Biochemist: The target is the bacterial S23 ribosomal protein: MDLVTAIYRTTATFPKDELFGITSQVRRAAVSIPSNIAEGQGRLSEKEFRFFLGQARGSLMEVETQLQIAENLGYLQKEHTNKLLETCAEAGRILNGLLTSVSKQAGV

The starting nanobody, numbered sequentially along its chain, is: QLQLVESGGGLVQPGGSLRLSCAASGFTDGTLSIAWVRQPHGKGLEYIAQIIYFFNFPYYSDSVKGRFTISRDNAKNTLYLQMNSLKPEDTAMYYCAKSILSSGRYSTYKGQGTQVTVSS

Here is the predicted structure of the unmutated complex.
């Protein structure tokens, strides 16, 4: 199950009071990760690709933070949070690999 | 050796529809994304539809959003582009592309393309 689908299914169980709070925020951040990767690829510019990959990494960090907040609030069990964070870690390795690859081409 | 072969192009009237196919062989581990990219005659490449595999989420450029749909059939190793409400501005050579991230190297491959012409 991909990260975005997992976030939507998980947050569907959050209290209704959070619909426009943490539920909305974590869903937006999760969708932003692939959206920024795709935007960067489509710009056909190494500098712009790096910028959008940085934005994607920032959105990933937001998801990780909000999952930990949700656990602290009791919306997530620790085991479920750890599973989601492992999936986030996989996304992080992909983003870091891309950033390293693009930075080498930049000639720094 | 990754091979990508596009098909389904042709001549169509404005408002018409076409479905492009991309047969892939030699599929490799480390696939990051699949995409449809087009090049109008004498112009640069434009990424119009993408799926990032890890996220399995389609992304569309503003120029085609709402009119084109990217999809895939993993069992057949085939990528599709359904193009509806075609406009003369959609006239271009259409390529499927695959991006690979393996051992810290980012590479993009595309096929030979299939021509789409939208004309009265």
């Amino acid at each position: 199950m991909d990260l975005v689908t997992a976030i939507y299914r998980t947050t569907a169980t959050f209290p209704k009071d959070e619909l426009f709070g943490i539920t909305s925020q974590v869903r937006r951040a999760a969708v932003s990760i692939p959206s920024n990767i795709a935007e960067g690829q489509g710009r056909l510019s190494e500098k712009e690709f790096r910028f959008f990959l940085g934005q994607a990494r920032g959105s990933l960090m937001e998801v990780e933070t909000q999952l930990q907040i949700a656990e602290n609030l009791g919306y997530l069990q620790k085991e479920h949070t750890n599973k989601l964070l492992e999936t986030c870690a996989e996304a992080g390795r992909i983003l870091n690999g891309l950033l390293t690859s693009v930075s080498k081409q930049a000639g720094v | 050796q990754l091979q990508l072969v596009e098909s389904g192009g042709g001549l169509v009237q404005p408002g018409g529809s076409l479905r492009l196919s991309c047969a892939a062989s030699g599929f490799t581990d480390g696939t990051l994304s699949i995409a449809w990219v087009r090049q109008p005659h004498g112009k640069g490449l434009e990424y119009i539809a993408q799926i990032i595999y890890f996220f399995n989420f389609p992304y569309y450029s503003d120029s085609v959003k709402g009119r084109f749909t990217i999809s895939r059939d993993n069992a057949k190793n085939t990528l599709y582009l359904q193009m509806n409400s075609l406009k003369p501005e959609d006239t271009a050579m259409y390529y499927c592309a695959k991006s690979i991230l393996s051992s810290g190297r980012y590479s993009t491959y595309k096929g030979q393309g299939t021509q789409v012409t939208v004309s009265s």

Structural biologist: All structures and binding effects here are computed predictions, not experimental measurements.

Biochemist: In a word or two, what does S33→L + L101→D do to predicted binding?

Structural biologist: Steep decline. In the starting design, our template, binder S33 hydrogen-bonds to target Q41, and binder L101 rests against target G97 and L98. The variant cannot be placed reliably on the target. Crowding a polar contact or putting charge on a nonpolar patch could each be responsible.

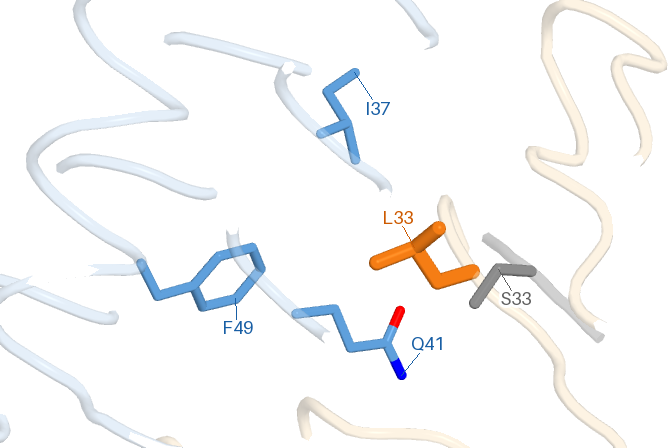
S33→L near target I37, Q41 and F49, with the old side chain gray, the new one orange and target residues blue. Only one of the repeated predictions is pictured each time, with dashes for its possible hydrogen bonds; the text goes by what most predictions agree on, which may be fewer bonds.

Biochemist: Is the L32→I variant a stronger or weaker binder than the template?

Structural biologist: Stronger, by prediction, so it becomes the template. Both side chains touch target L98. Isoleucine branches closer to the backbone and may fit more snugly, but the contacts alone don't explain the gain.

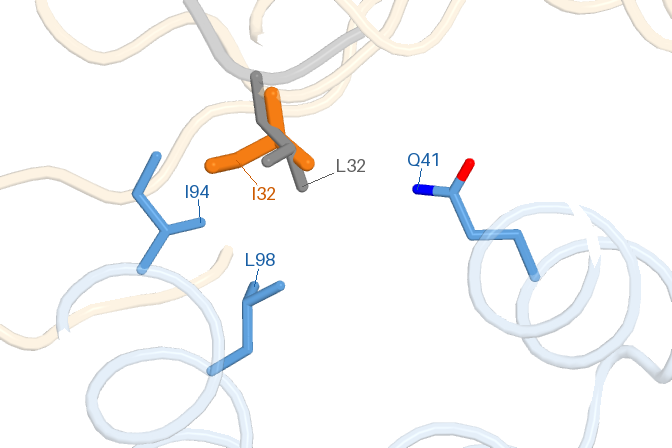
L32→I beside target Q41, I94 and L98.

Biochemist: Does Q50→M + F54→R leave affinity intact?

Structural biologist: No, modelled affinity drops sharply. Binder Q50 hydrogen-bonds to target Q41 and the backbone of A38, whereas methionine only touches them. Binder F54 covers target T87, E90, A91 and I94; arginine keeps I94 and forms a salt bridge with E90. That bridge apparently cannot repay the combined losses, though neither substitution can be blamed alone.

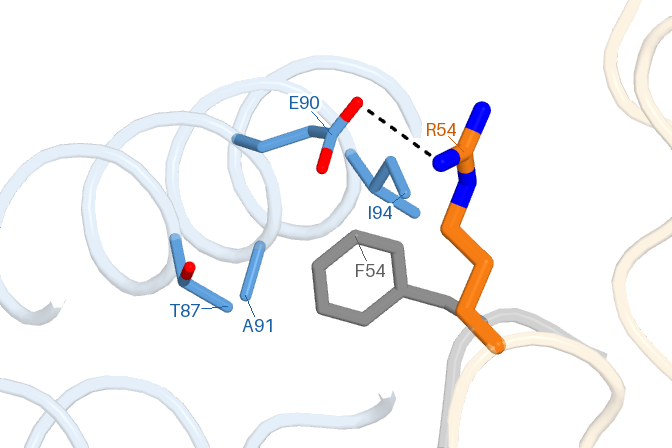
F54→R with target T87, E90, A91 and I94.

Biochemist: Suppose S33→R were introduced. What would happen to binding?

Structural biologist: It would probably weaken greatly. The template's serine hydrogen-bonds to target Q41, and with arginine no dependable binding arrangement emerges. I infer that a site suited to a small hydroxyl cannot accommodate a long, charged side chain.

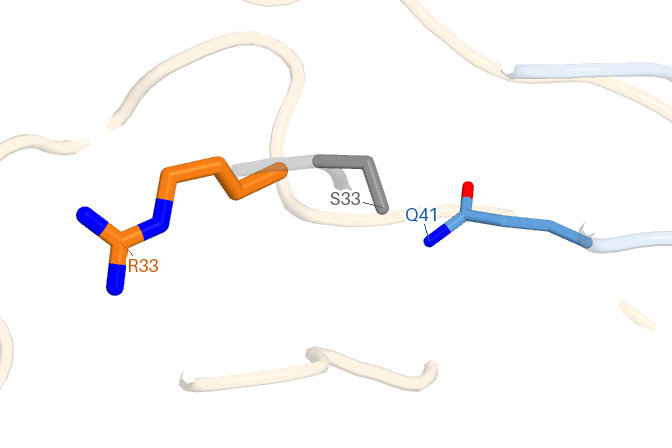
S33→R laid onto the template's pose, beside target Q41.

Biochemist: Briefly, what is the consequence of Y59→N?

Structural biologist: A large predicted decline. Binder Y59 lies against target A38 and hydrogen-bonds to E39. Asparagine keeps only the A38 contact, and binder F54 also loses target T87. The missing ring, with its reach and broad surface, may matter more than the hydrogen bond itself.

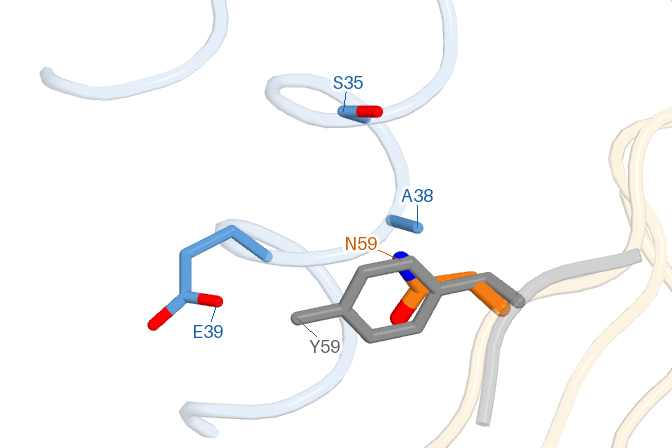
Y59→N near target S35, A38 and E39.

Biochemist: Does I34→T + Y53→E bind more strongly or more weakly than the template?

Structural biologist: More strongly in the model, and both substitutions are carried forward. Neither position touches the target consistently, before or after. Elsewhere, binder Y47 gains contact with target Q41, and binder N56 with target D2. The effect looks indirect, and I can't divide the credit.

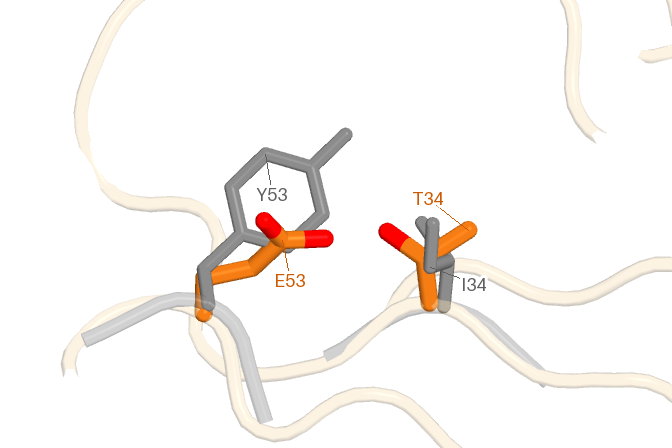
I34→T + Y53→E, with no target residue close enough to draw.

Biochemist: Is affinity preserved with T34→S?

Structural biologist: Yes, predicted affinity is about the same. Neither residue has a steady target contact, so threonine's extra methyl group seems to matter little. The template keeps T34.

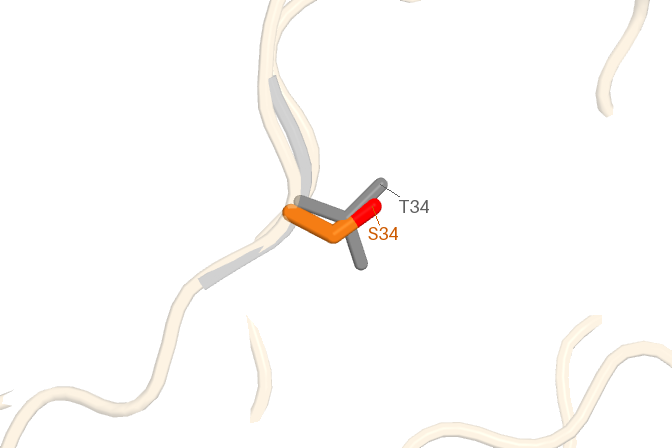
T34→S, with no target residue in drawing range.

Biochemist: What would happen if P58→L were introduced?

Structural biologist: Binding would likely improve, and this becomes the template. Neither residue engages the target directly. Binder F57 trades target V31 for S35, while binder Y59 loses its contact with target S35 and its hydrogen bond to E39. Replacing proline may let the backbone settle differently, but these contacts don't readily explain the gain.

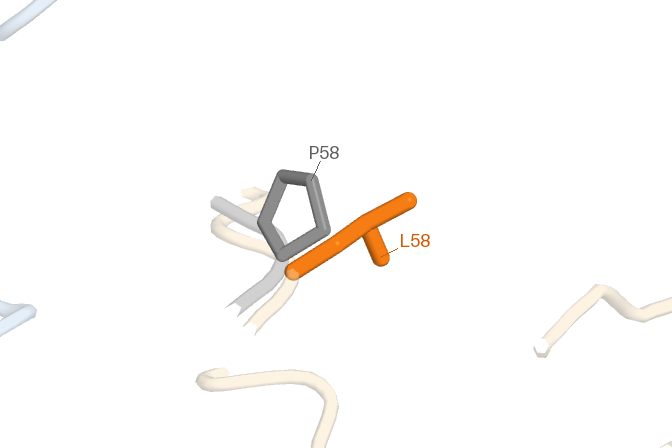
P58→L, with no target residue near enough to show.

Biochemist: How would you sum up the effect of F55→R?

Structural biologist: A severe decline in computed binding. Binder F55 sits against target I33, P34, I37 and A91, and the arginine variant has no convincing placement. That nonpolar patch presumably offers nothing to compensate for burying a charge.

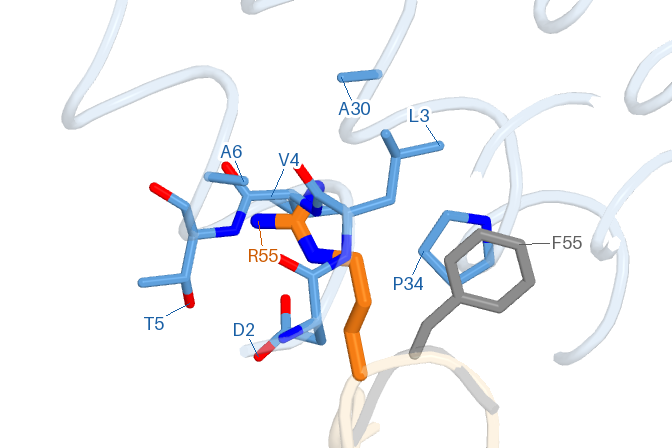
F55→R laid onto the template's pose, with target residues including D2, L3, V4 and P34.

Biochemist: Is F54→K + F57→Y stronger or weaker than the template?

Structural biologist: Far weaker, as modelled. Lysine keeps target I94 but gives up the phenylalanine's contacts with T87, E90 and A91. At binder position 57, either ring touches target P34 and S35. That makes position 54 the likelier cause, although the pair doesn't isolate it.

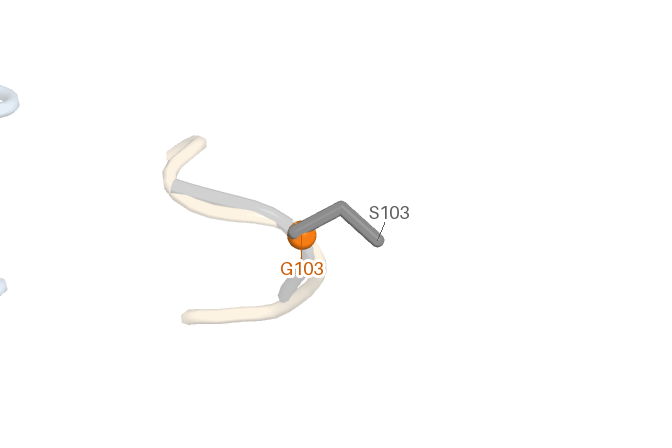
F54→K + F57→Y is considered next; shown here is S103→G, with no target residue in range.

Biochemist: Does S103→G leave affinity intact?

Structural biologist: Yes, expected affinity holds. Neither serine nor glycine makes a lasting target contact, which suggests the side chain is dispensable. S103 stays in the template.

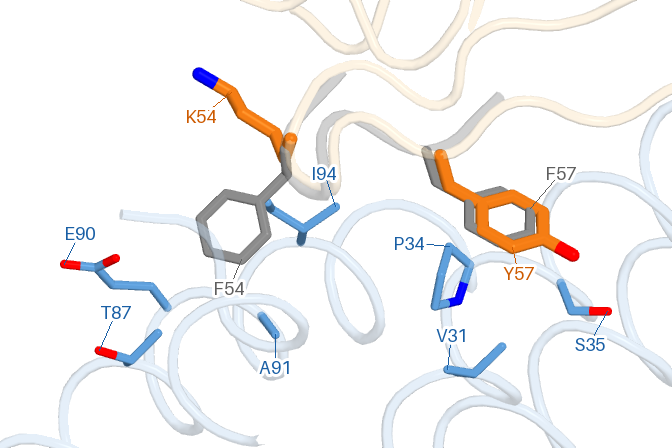
F54→K + F57→Y with target residues including P34, S35, E90 and I94.

Biochemist: Suppose the binder carried S107→T. What then?

Structural biologist: Probably little change at all, so the template keeps S107. Neither residue contacts the target steadily. Binder F55 picks up target L3, and binder Y59 regains its hydrogen bond to target E39, so added contacts need not mean better predicted binding.

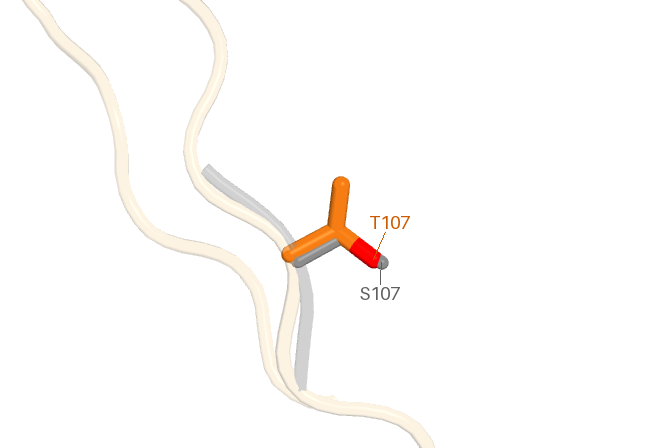
S107→T, with no target residue close enough to appear.

Biochemist: In brief, what does F55→I do to binding?

Structural biologist: It brings a large predicted decline. Isoleucine retains target I33 and P34 but no longer reaches I37 or A91. Binder F54 shifts from target T87 and E90 toward I37, and binder Q50 loses its hydrogen bond to target Q41, although binder Y59 gains target S35. Being hydrophobic seems insufficient here; the patch probably needs the ring's length and flat shape.

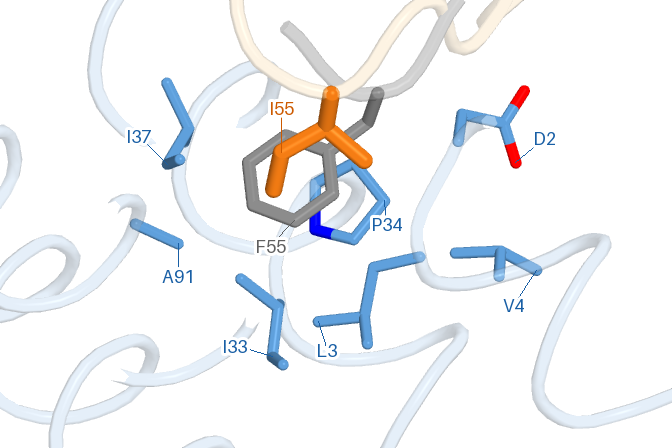
F55→I with target residues including I33, P34, I37 and A91.

Biochemist: Is F55→W a stronger or weaker binder than the template?

Structural biologist: Weaker by prediction, though less drastically than with isoleucine or arginine. Tryptophan preserves the contacts with target I33, P34, I37 and A91, but binder F54 loses target T87. The larger ring may cover the patch at the cost of nudging its neighbour.

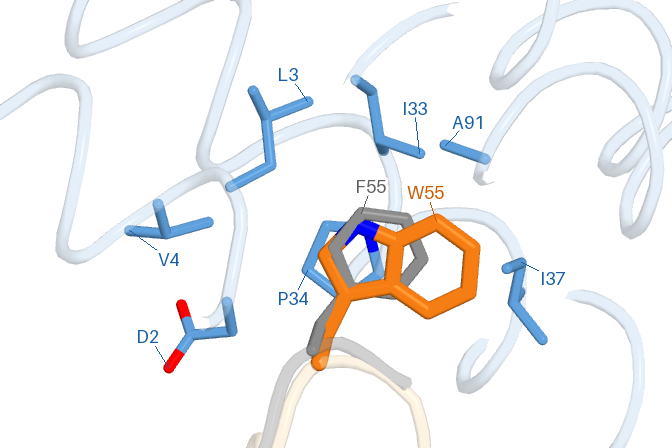
F55→W with target residues including I33, P34, I37 and A91.

Biochemist: Does I32→M leave affinity unchanged?

Structural biologist: No, computed affinity drops. Methionine keeps target L98 and adds I37, and binder Y59 regains its bond to target E39. However, binder F54 loses target T87, and binder Y106 loses its backbone hydrogen bond to target S101. A longer, more flexible chain may seat the surrounding loops less well than compact isoleucine.

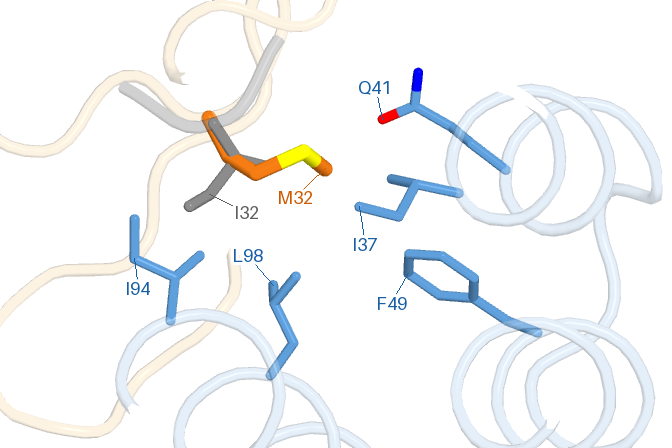
I32→M among target I37, Q41, F49, I94 and L98.

Biochemist: If I52→Y were introduced, how would binding respond?

Structural biologist: It would probably weaken a great deal. Binder I52 nestles against target P34, I37 and A38, and the tyrosine variant yields no trustworthy complex. There is likely too little room against that helix for a bulky ring with a polar tip.

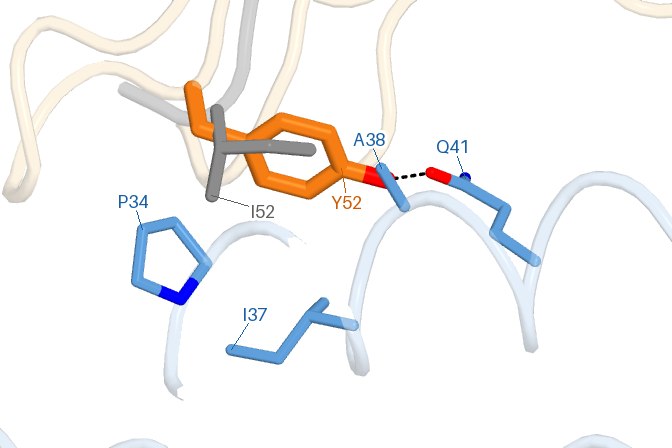
I52→Y beside target P34, I37, A38 and Q41.

Biochemist: What is the short verdict on S33→D?

Structural biologist: A steep predicted decline. Serine hydrogen-bonds to target Q41, whereas aspartate leaves the binder's placement uncertain. Aspartate can accept hydrogen bonds, but its charge and extra bulk probably suit this site poorly, consistent with the arginine result.

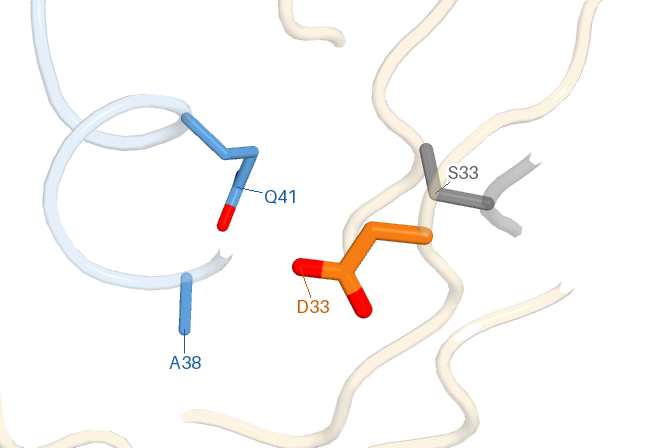
S33→D beside target A38 and Q41.

Biochemist: Which variant ranks highest overall?

Structural biologist: The one carrying L32→I + I34→T + Y53→E + P58→L. Its interface is confidently modelled, and its predicted binding is far better than the starting design's. Its sequence is: QLQLVESGGGLVQPGGSLRLSCAASGFTDGTISTAWVRQPHGKGLEYIAQIIEFFNFLYYSDSVKGRFTISRDNAKNTLYLQMNSLKPEDTAMYYCAKSILSSGRYSTYKGQGTQVTVSS

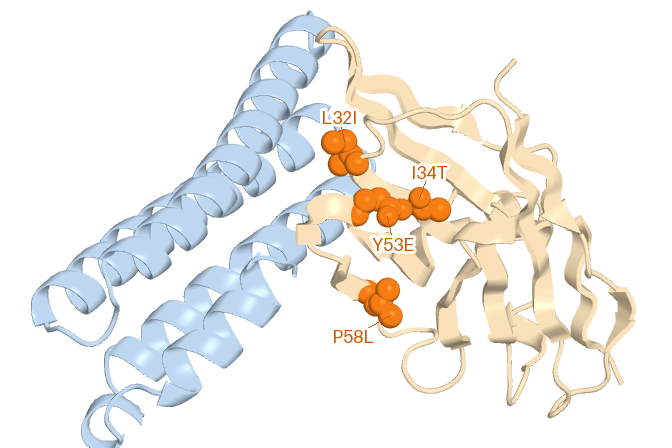
The whole final complex, with the target pale blue, the binder pale orange and side chains that differ from the start as orange spheres.

Biochemist: What does this target want from a binder?

Structural biologist: The predictions favor closely fitted nonpolar side chains against its helices. Binder F55 covers target I33, P34, I37 and A91, and outranks tryptophan, isoleucine and arginine. Binder F54 spans target T87, E90, A91 and I94. Isoleucine suits binder position 52, against target P34, I37 and A38, and position 32, which joins binder L101 and Y106 on target L98. Tyrosine is preferred to asparagine at binder position 59, beside target A38, though its bond to E39 appears optional.

They also favor neutral hydrogen-bonding partners around target Q41, supplied by binder S33, Q50, S99 and Y106, with position 33 kept small. They disfavor charge or bulk at binder position 33, a large ring at 52 and charge on the nonpolar patches, although the evidence at 50, 54 and 101 comes only from paired substitutions. The favored changes preserve this core, subtly reshaping binder position 32 or altering nearby residues that make no steady target contact, namely 58 and the pair 34 and 53.